# Reshaping a nanobody against a winged helix-turn-helix domain

The surface this nanobody covered, on a winged helix-turn-helix domain-containing protein from Hyphomicrobiales, was a stretch of helix and its flanking loops, with greasy side chains lying among charged ones. Every structure and binding outcome here was computed from a predicted interface, not measured.

The target: DNKKDRKIYSFGEWVLNVKLRRLTYGEDQEVKLTAGEFNLLAAFLRAPRQVLSREQLLSASRVHDEEVFDRSIDVLILRLRRKLERDPSKPTLIKTERGAGYVFDADVEVTYKGGRKV

The starting nanobody, and first lead: QVQLVESGGGLVQAGGSLRLSCAASGYTSSIIAMGWFRQAPGKEREGVAAMFFKEDIALYADSVKGRFTISRDKGKNTVYLQMDSLKPEDTATYYCAALILGDDFTLEKQWGQGTQVTVSS

Numbering runs sequentially along each chain, not by an antibody scheme. On the target, the loop residue F69 met several nanobody side chains, the helix presented D74, V75, L78, R79 and R82, and P88 and S89 lay just beyond. Replaced residues below always belong to the nanobody, and their contact partners to the target.

## Round 1: E55Y/A97P

E55, in CDR2, lay against the target's D74, acid beside acid, and A97, in CDR3, touched F69. The pair was predicted to be an affinity-neutral change, so the starting design stayed.

Y55 leaned on the target's R54 and hydrogen-bonded to it, P97 kept the F69 contact, and the nanobody's T106 gained a hydrogen bond to R82. These contacts did not explain why nothing improved.

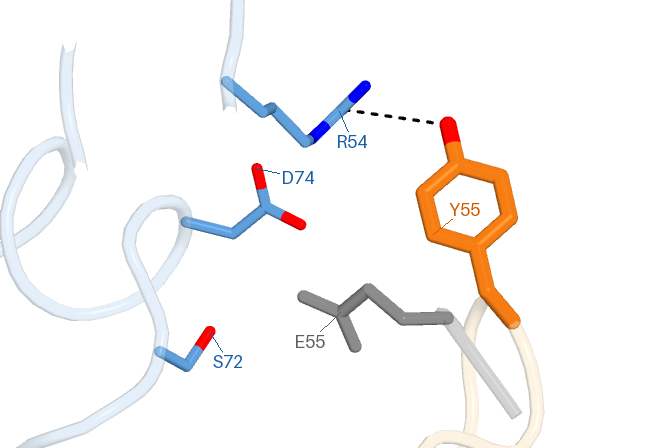
E55Y near the target's R54, S72 and D74, with the old side chain gray, the new one orange and target residues blue. Here and below, any dashes link polar atoms that lie close in one sampled model; a bond that most other predictions lack is treated as absent in the text.

## Round 2: A33V/L99E

A33 in CDR1 and L99 in CDR3 both touched F69, and L99 also reached V75. Predicted affinity decreased sharply.

The model could not place this variant reliably. A carboxylate between two hydrophobic residues would be costly, though valine may also have crowded F69.

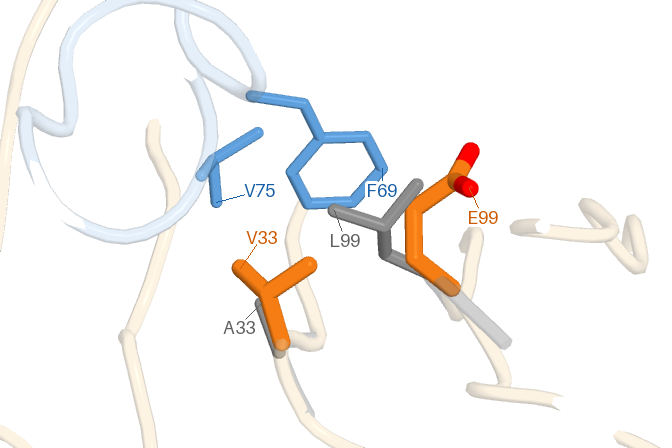
L99E and A33V, overlaid on the lead's pose, with the target's F69 and V75.

## Round 3: F52Y/L107G

F52 in CDR2 rested on F69, S72 and V75, while L107 in CDR3 covered L78 and R79. Set against the current lead, modelled affinity came out far behind.

No dependable binding geometry emerged. Glycine would strip away the side chain covering the helix, but the added hydroxyl at 52 could have contributed.

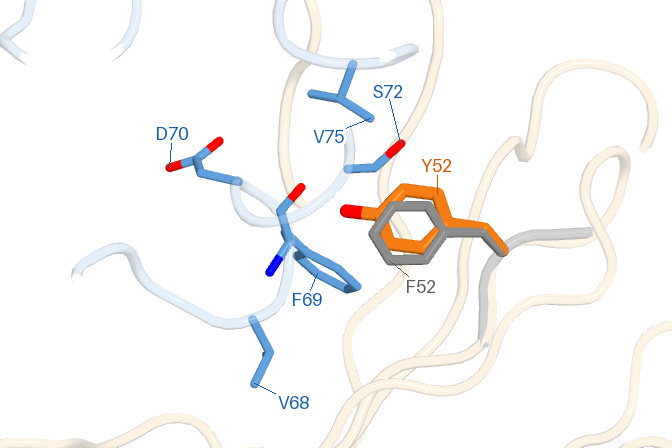
F52Y, overlaid on the lead's pose, near the target's F69, S72 and V75.

## Round 4: A50M/D104Y

A50 in CDR2 sat against V68 and F69, and D104 in CDR3 made a backbone hydrogen bond to R82. As I read the prediction, this was a large loss for binding.

The complex was too uncertain to inspect. Methionine may not have fitted the alanine's space, and tyrosine removed a negative charge near an arginine.

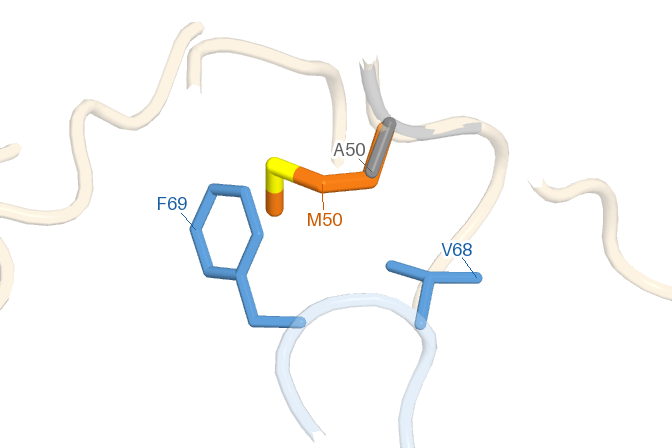
A50M, overlaid on the lead's pose, beside the target's V68 and F69.

## Round 5: G35D/E55H

G35 in CDR1 only grazed F69, and E55 was the acid next to D74. Against the current lead, the pair was predicted to lose heavily on binding.

It found no convincing placement. Histidine should have eased the charge repulsion, so I suspected the aspartate introduced near an aromatic ring, though neither was tested alone.

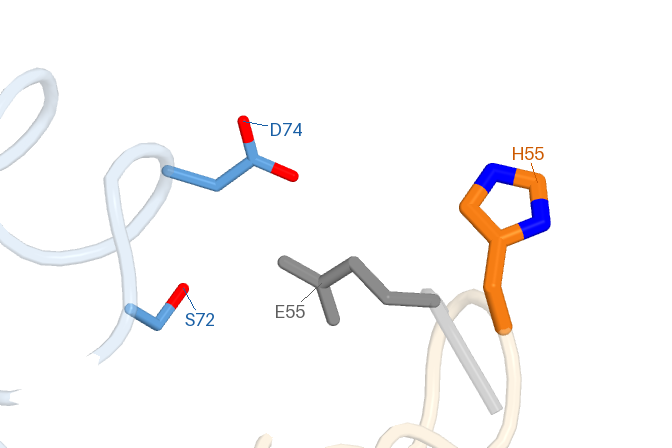
E55H, overlaid on the lead's pose, with the target's S72 and D74.

## Round 6: L99V/F105Y

L99 spanned F69 and V75, and F105, further along CDR3, lay on P88 and S89. The predicted affinity class was severely compromised.

Although both replacements were conservative, the model settled on no trustworthy arrangement. The shorter valine may have left a gap beside F69, but this round could not separate the two.

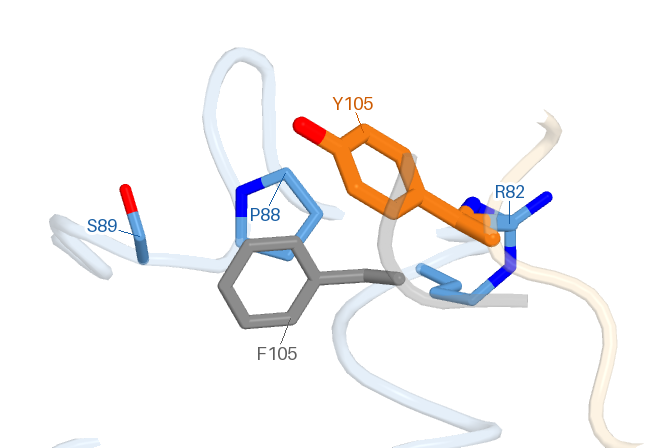
F105Y with the target's R82, P88 and S89.

## Round 7: A50S/K109S

A50 and the CDR3 residue K109 both touched F69, with A50 also meeting V68. This was computed to be a strongly affinity-reducing change.

The docking was unreliable. Two small polar serines would plausibly give the ring less nonpolar cover than a methyl group and lysine's long carbon stem.

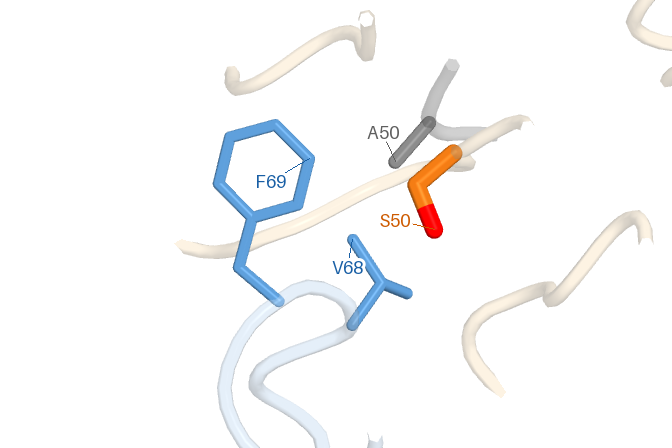
A50S next to the target's V68 and F69.

## Round 8: A98Y/L99H

In CDR3, A98 brushed F69, while L99 pressed on both F69 and V75. The variant's expected affinity dropped steeply.

Its position on the target was unresolved. Histidine is more polar than leucine and tyrosine far larger than alanine, so either could have disturbed the fit around F69.

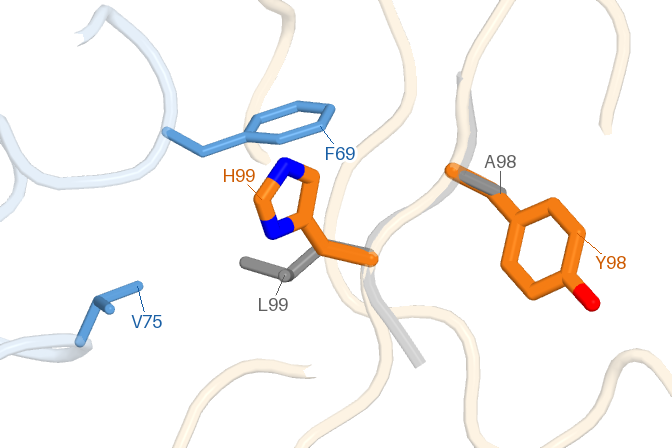
L99H and A98Y, overlaid on the lead's pose, with the target's F69 and V75.

## Round 9: A50I/K109Q

These replacements again concerned A50, beside V68 and F69, and K109, on F69. Predicted affinity finished far behind the current lead's.

No credible complex formed in the model. Methionine, serine and isoleucine at 50 had now all accompanied large losses, suggesting a snug nonpolar space, although each came with a second replacement.

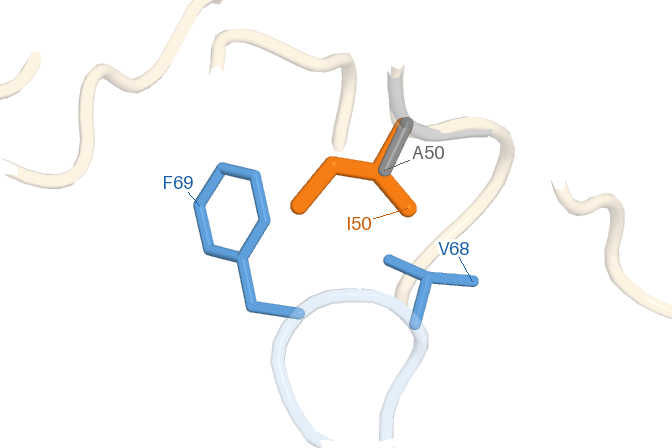
A50I, overlaid on the lead's pose, against the target's V68 and F69.

## Round 10: E55R/F105Y

E55 faced the like charge of D74, and F105 covered P88 and S89. I read this prediction as a clear gain for binding, and the variant became the current lead.

R55 formed a salt bridge with D74 and lay against the target's R54, despite their shared positive charge. Y105 kept both contacts and added L78. Turning repulsion into attraction probably helped, as might the wider aromatic coverage. Tyrosine's success here also shifted suspicion for round 6 toward L99V.

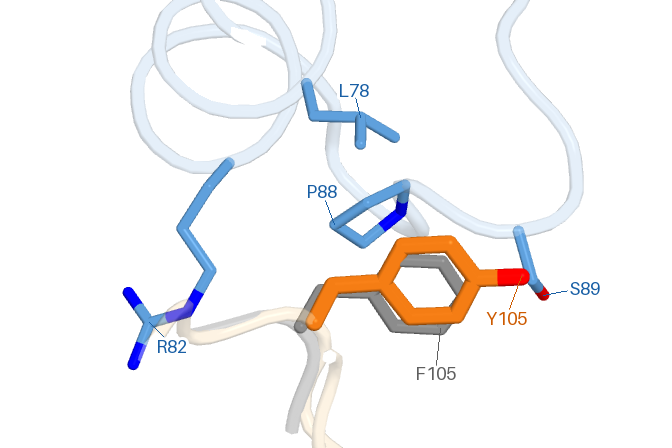
F105Y among the target's L78, R82, P88 and S89.

## Round 11: D104V/K109Y

In the current lead, D104 held R82 through both a backbone hydrogen bond and a salt bridge, and K109 touched F69. The pair was predicted to lose on binding by a wide margin.

The model gave no firm orientation. Valine could not keep the salt bridge, and tyrosine may have been too bulky beside F69.

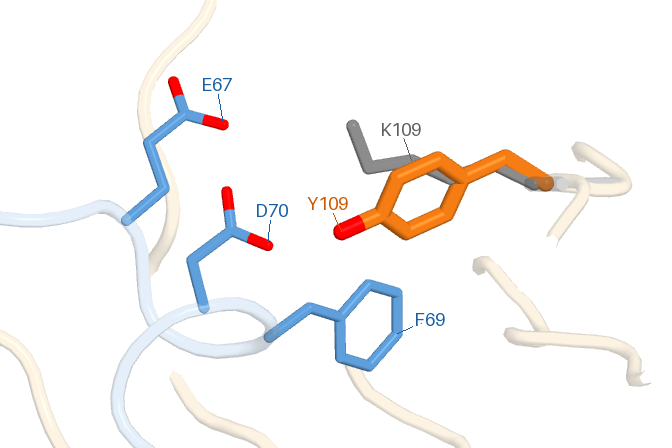
K109Y, overlaid on the lead's pose, near the target's E67, F69 and D70.

## Round 12: G35N/R55Y

G35 lay at the edge of F69, while R55 paired with D74 and touched the target's R54. In the prediction, affinity was badly compromised.

The binding mode was uncertain. Tyrosine gave up the salt bridge, but it had been tolerated in round 1, so a lack of room for asparagine at 35 may also have mattered.

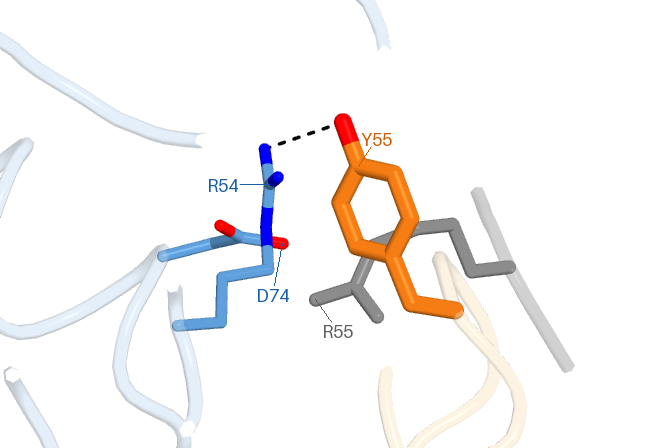
R55Y with the target's R54 and D74.

## Round 13: I57E/T106S

I57 in CDR2 had no steady partner, and T106 in CDR3 by now only skimmed R82. Together the replacements were predicted to be an affinity-enhancing change, and this variant took over as the current lead.

E57 lightly touched S72, S106 settled against R82, and the nanobody's L99 lost its V75 contact. Dropping threonine's methyl may have let the loop sit closer, but these small shifts did not fully explain the gain.

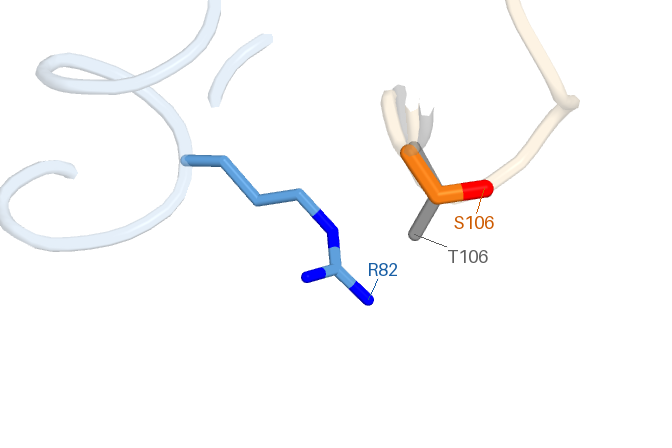
T106S beside the target's R82.

## Round 14: E57P/Y105L

E57 made glancing contact with S72, and Y105 covered L78, P88 and S89. Computed affinity decreased greatly.

P57 had no stable partner. L105 kept P88 and S89 but lost L78, while the nanobody's L107 picked up V75. Losing the aromatic surface could have been responsible, as could proline's constraint on the CDR2 backbone.

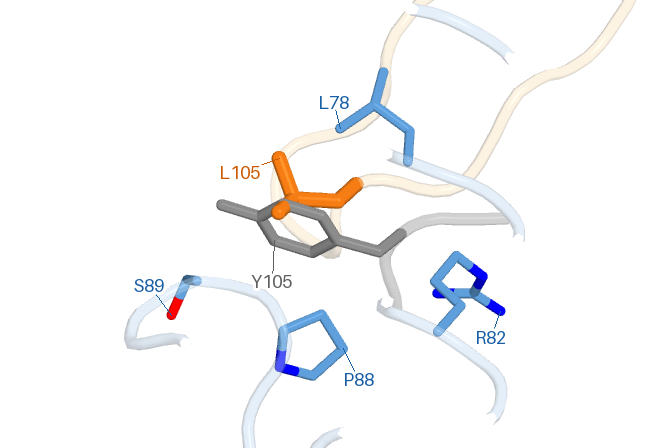
Y105L with the target's L78, R82, P88 and S89.

## Round 15: Y105K/L107F

Y105 and L107 shared L78, with the tyrosine extending to P88 and S89 and the leucine to R79. Modelled affinity came out behind the current lead's.

K105 kept P88 and S89 but traded L78 for R82, bringing two positive groups together. F107 retained its partners and added V75. Any benefit from that was perhaps outweighed by the lysine.

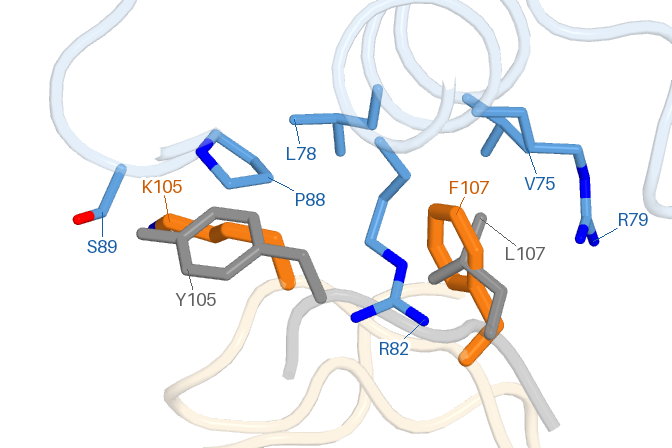
Y105K and L107F with the target's V75, L78, R79, R82, P88 and S89.

## Round 16: D104S/L107K

D104 was salt-bridged to R82, and L107 rested on L78 and R79. To my eye, the prediction showed a major loss for binding.

The variant could not be positioned with any certainty. Removing an acid and adding a base both probably worked against this arginine-bearing stretch of helix.

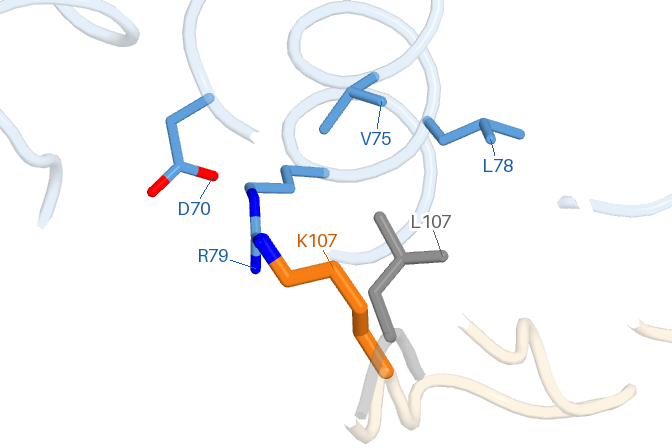
L107K, overlaid on the lead's pose, near the target's V75, L78 and R79.

## Round 17: K54E/R55E

The nanobody's K54, in CDR2, just reached D74, with which R55 formed its salt bridge. Against the current lead, the pair was expected to lose badly on binding.

E54 made no lasting contact, and E55 again put an acid beside D74. Elsewhere, the nanobody's D62 gained a salt bridge to the target's R71, and L107 slipped off L78. Charge repulsion was the likeliest cause, supporting the reading of round 10.

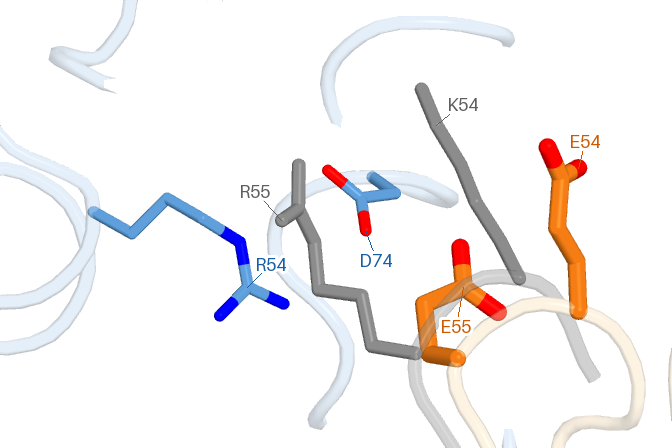
R55E and K54E near the target's R54 and D74.

## Round 18: I32L/F52Y

I32 in CDR1 brushed V75 and L78, and F52 lay across F69, S72 and V75. Predicted affinity fell into the compromised class.

L32 grazed only L78, and Y52 kept only V75, although the nanobody's L99 regained its V75 contact. The hydroxyl may have pushed the ring away from F69, which would also fit round 3.

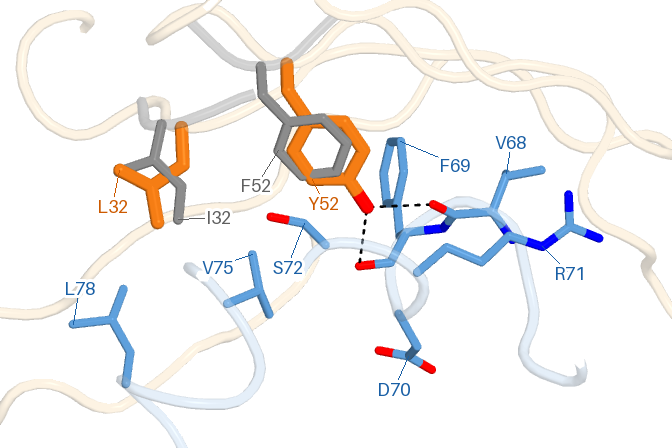
F52Y and I32L with target residues including F69, S72, V75 and L78.

## Round 19: A33G/M34Y

In CDR1, A33 touched F69 and M34 made only marginal contact with it. This was predicted to be a severely affinity-reducing change.

The model offered no reliable complex. Glycine removed a methyl from beside F69, and tyrosine at 34, a position that usually points into a nanobody's core, may have distorted the fold.

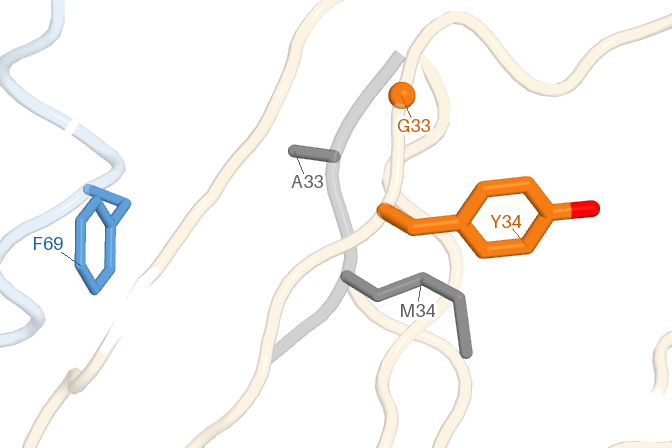
A33G and M34Y, overlaid on the lead's pose, around the target's F69.

## The final design

The best design was the lead from round 13, carrying E55R/I57E/F105Y/T106S. Its predicted binding was far better than the starting nanobody's, with moderate confidence in the interface.

Its sequence: QVQLVESGGGLVQAGGSLRLSCAASGYTSSIIAMGWFRQAPGKEREGVAAMFFKRDEALYADSVKGRFTISRDKGKNTVYLQMDSLKPEDTATYYCAALILGDDYSLEKQWGQGTQVTVSS

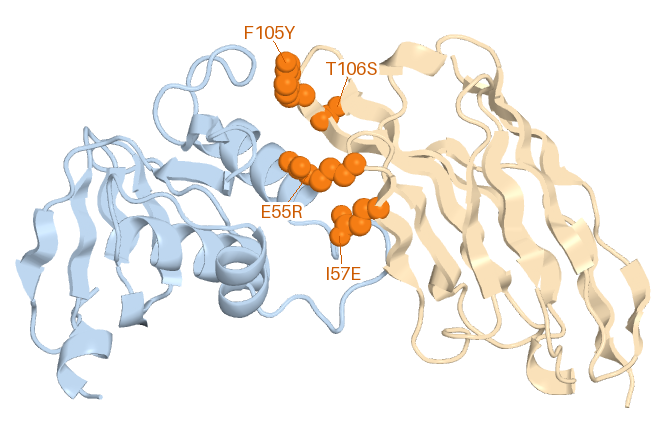
The whole final complex, with the target pale blue, the nanobody pale orange and side chains that differ from the start as orange spheres.

## What this target wants

The predictions favored a close, largely nonpolar enclosure for the target's F69: small side chains at nanobody positions 33, 50 and 97, with F37, F52 and L99 around them. K109 added its carbon stem and a salt bridge to the target's E67, while L59 and the backbone of Y60 held the target's R71.

Along the helix, they favored complementary charges, with the nanobody's R55 facing D74 and its D104 facing R82. They also favored an aromatic residue at 105 reaching L78, P88 and S89, a small serine at 106, and a hydrophobic residue at 107 over L78 and R79. Glutamate at 57 accompanied a gain without a clear role.

The predictions disfavored extra bulk or polarity around the target's F69, acids facing D74, and lysines near R79 and R82. Because replacements always came in pairs, each single-position preference remains an inference.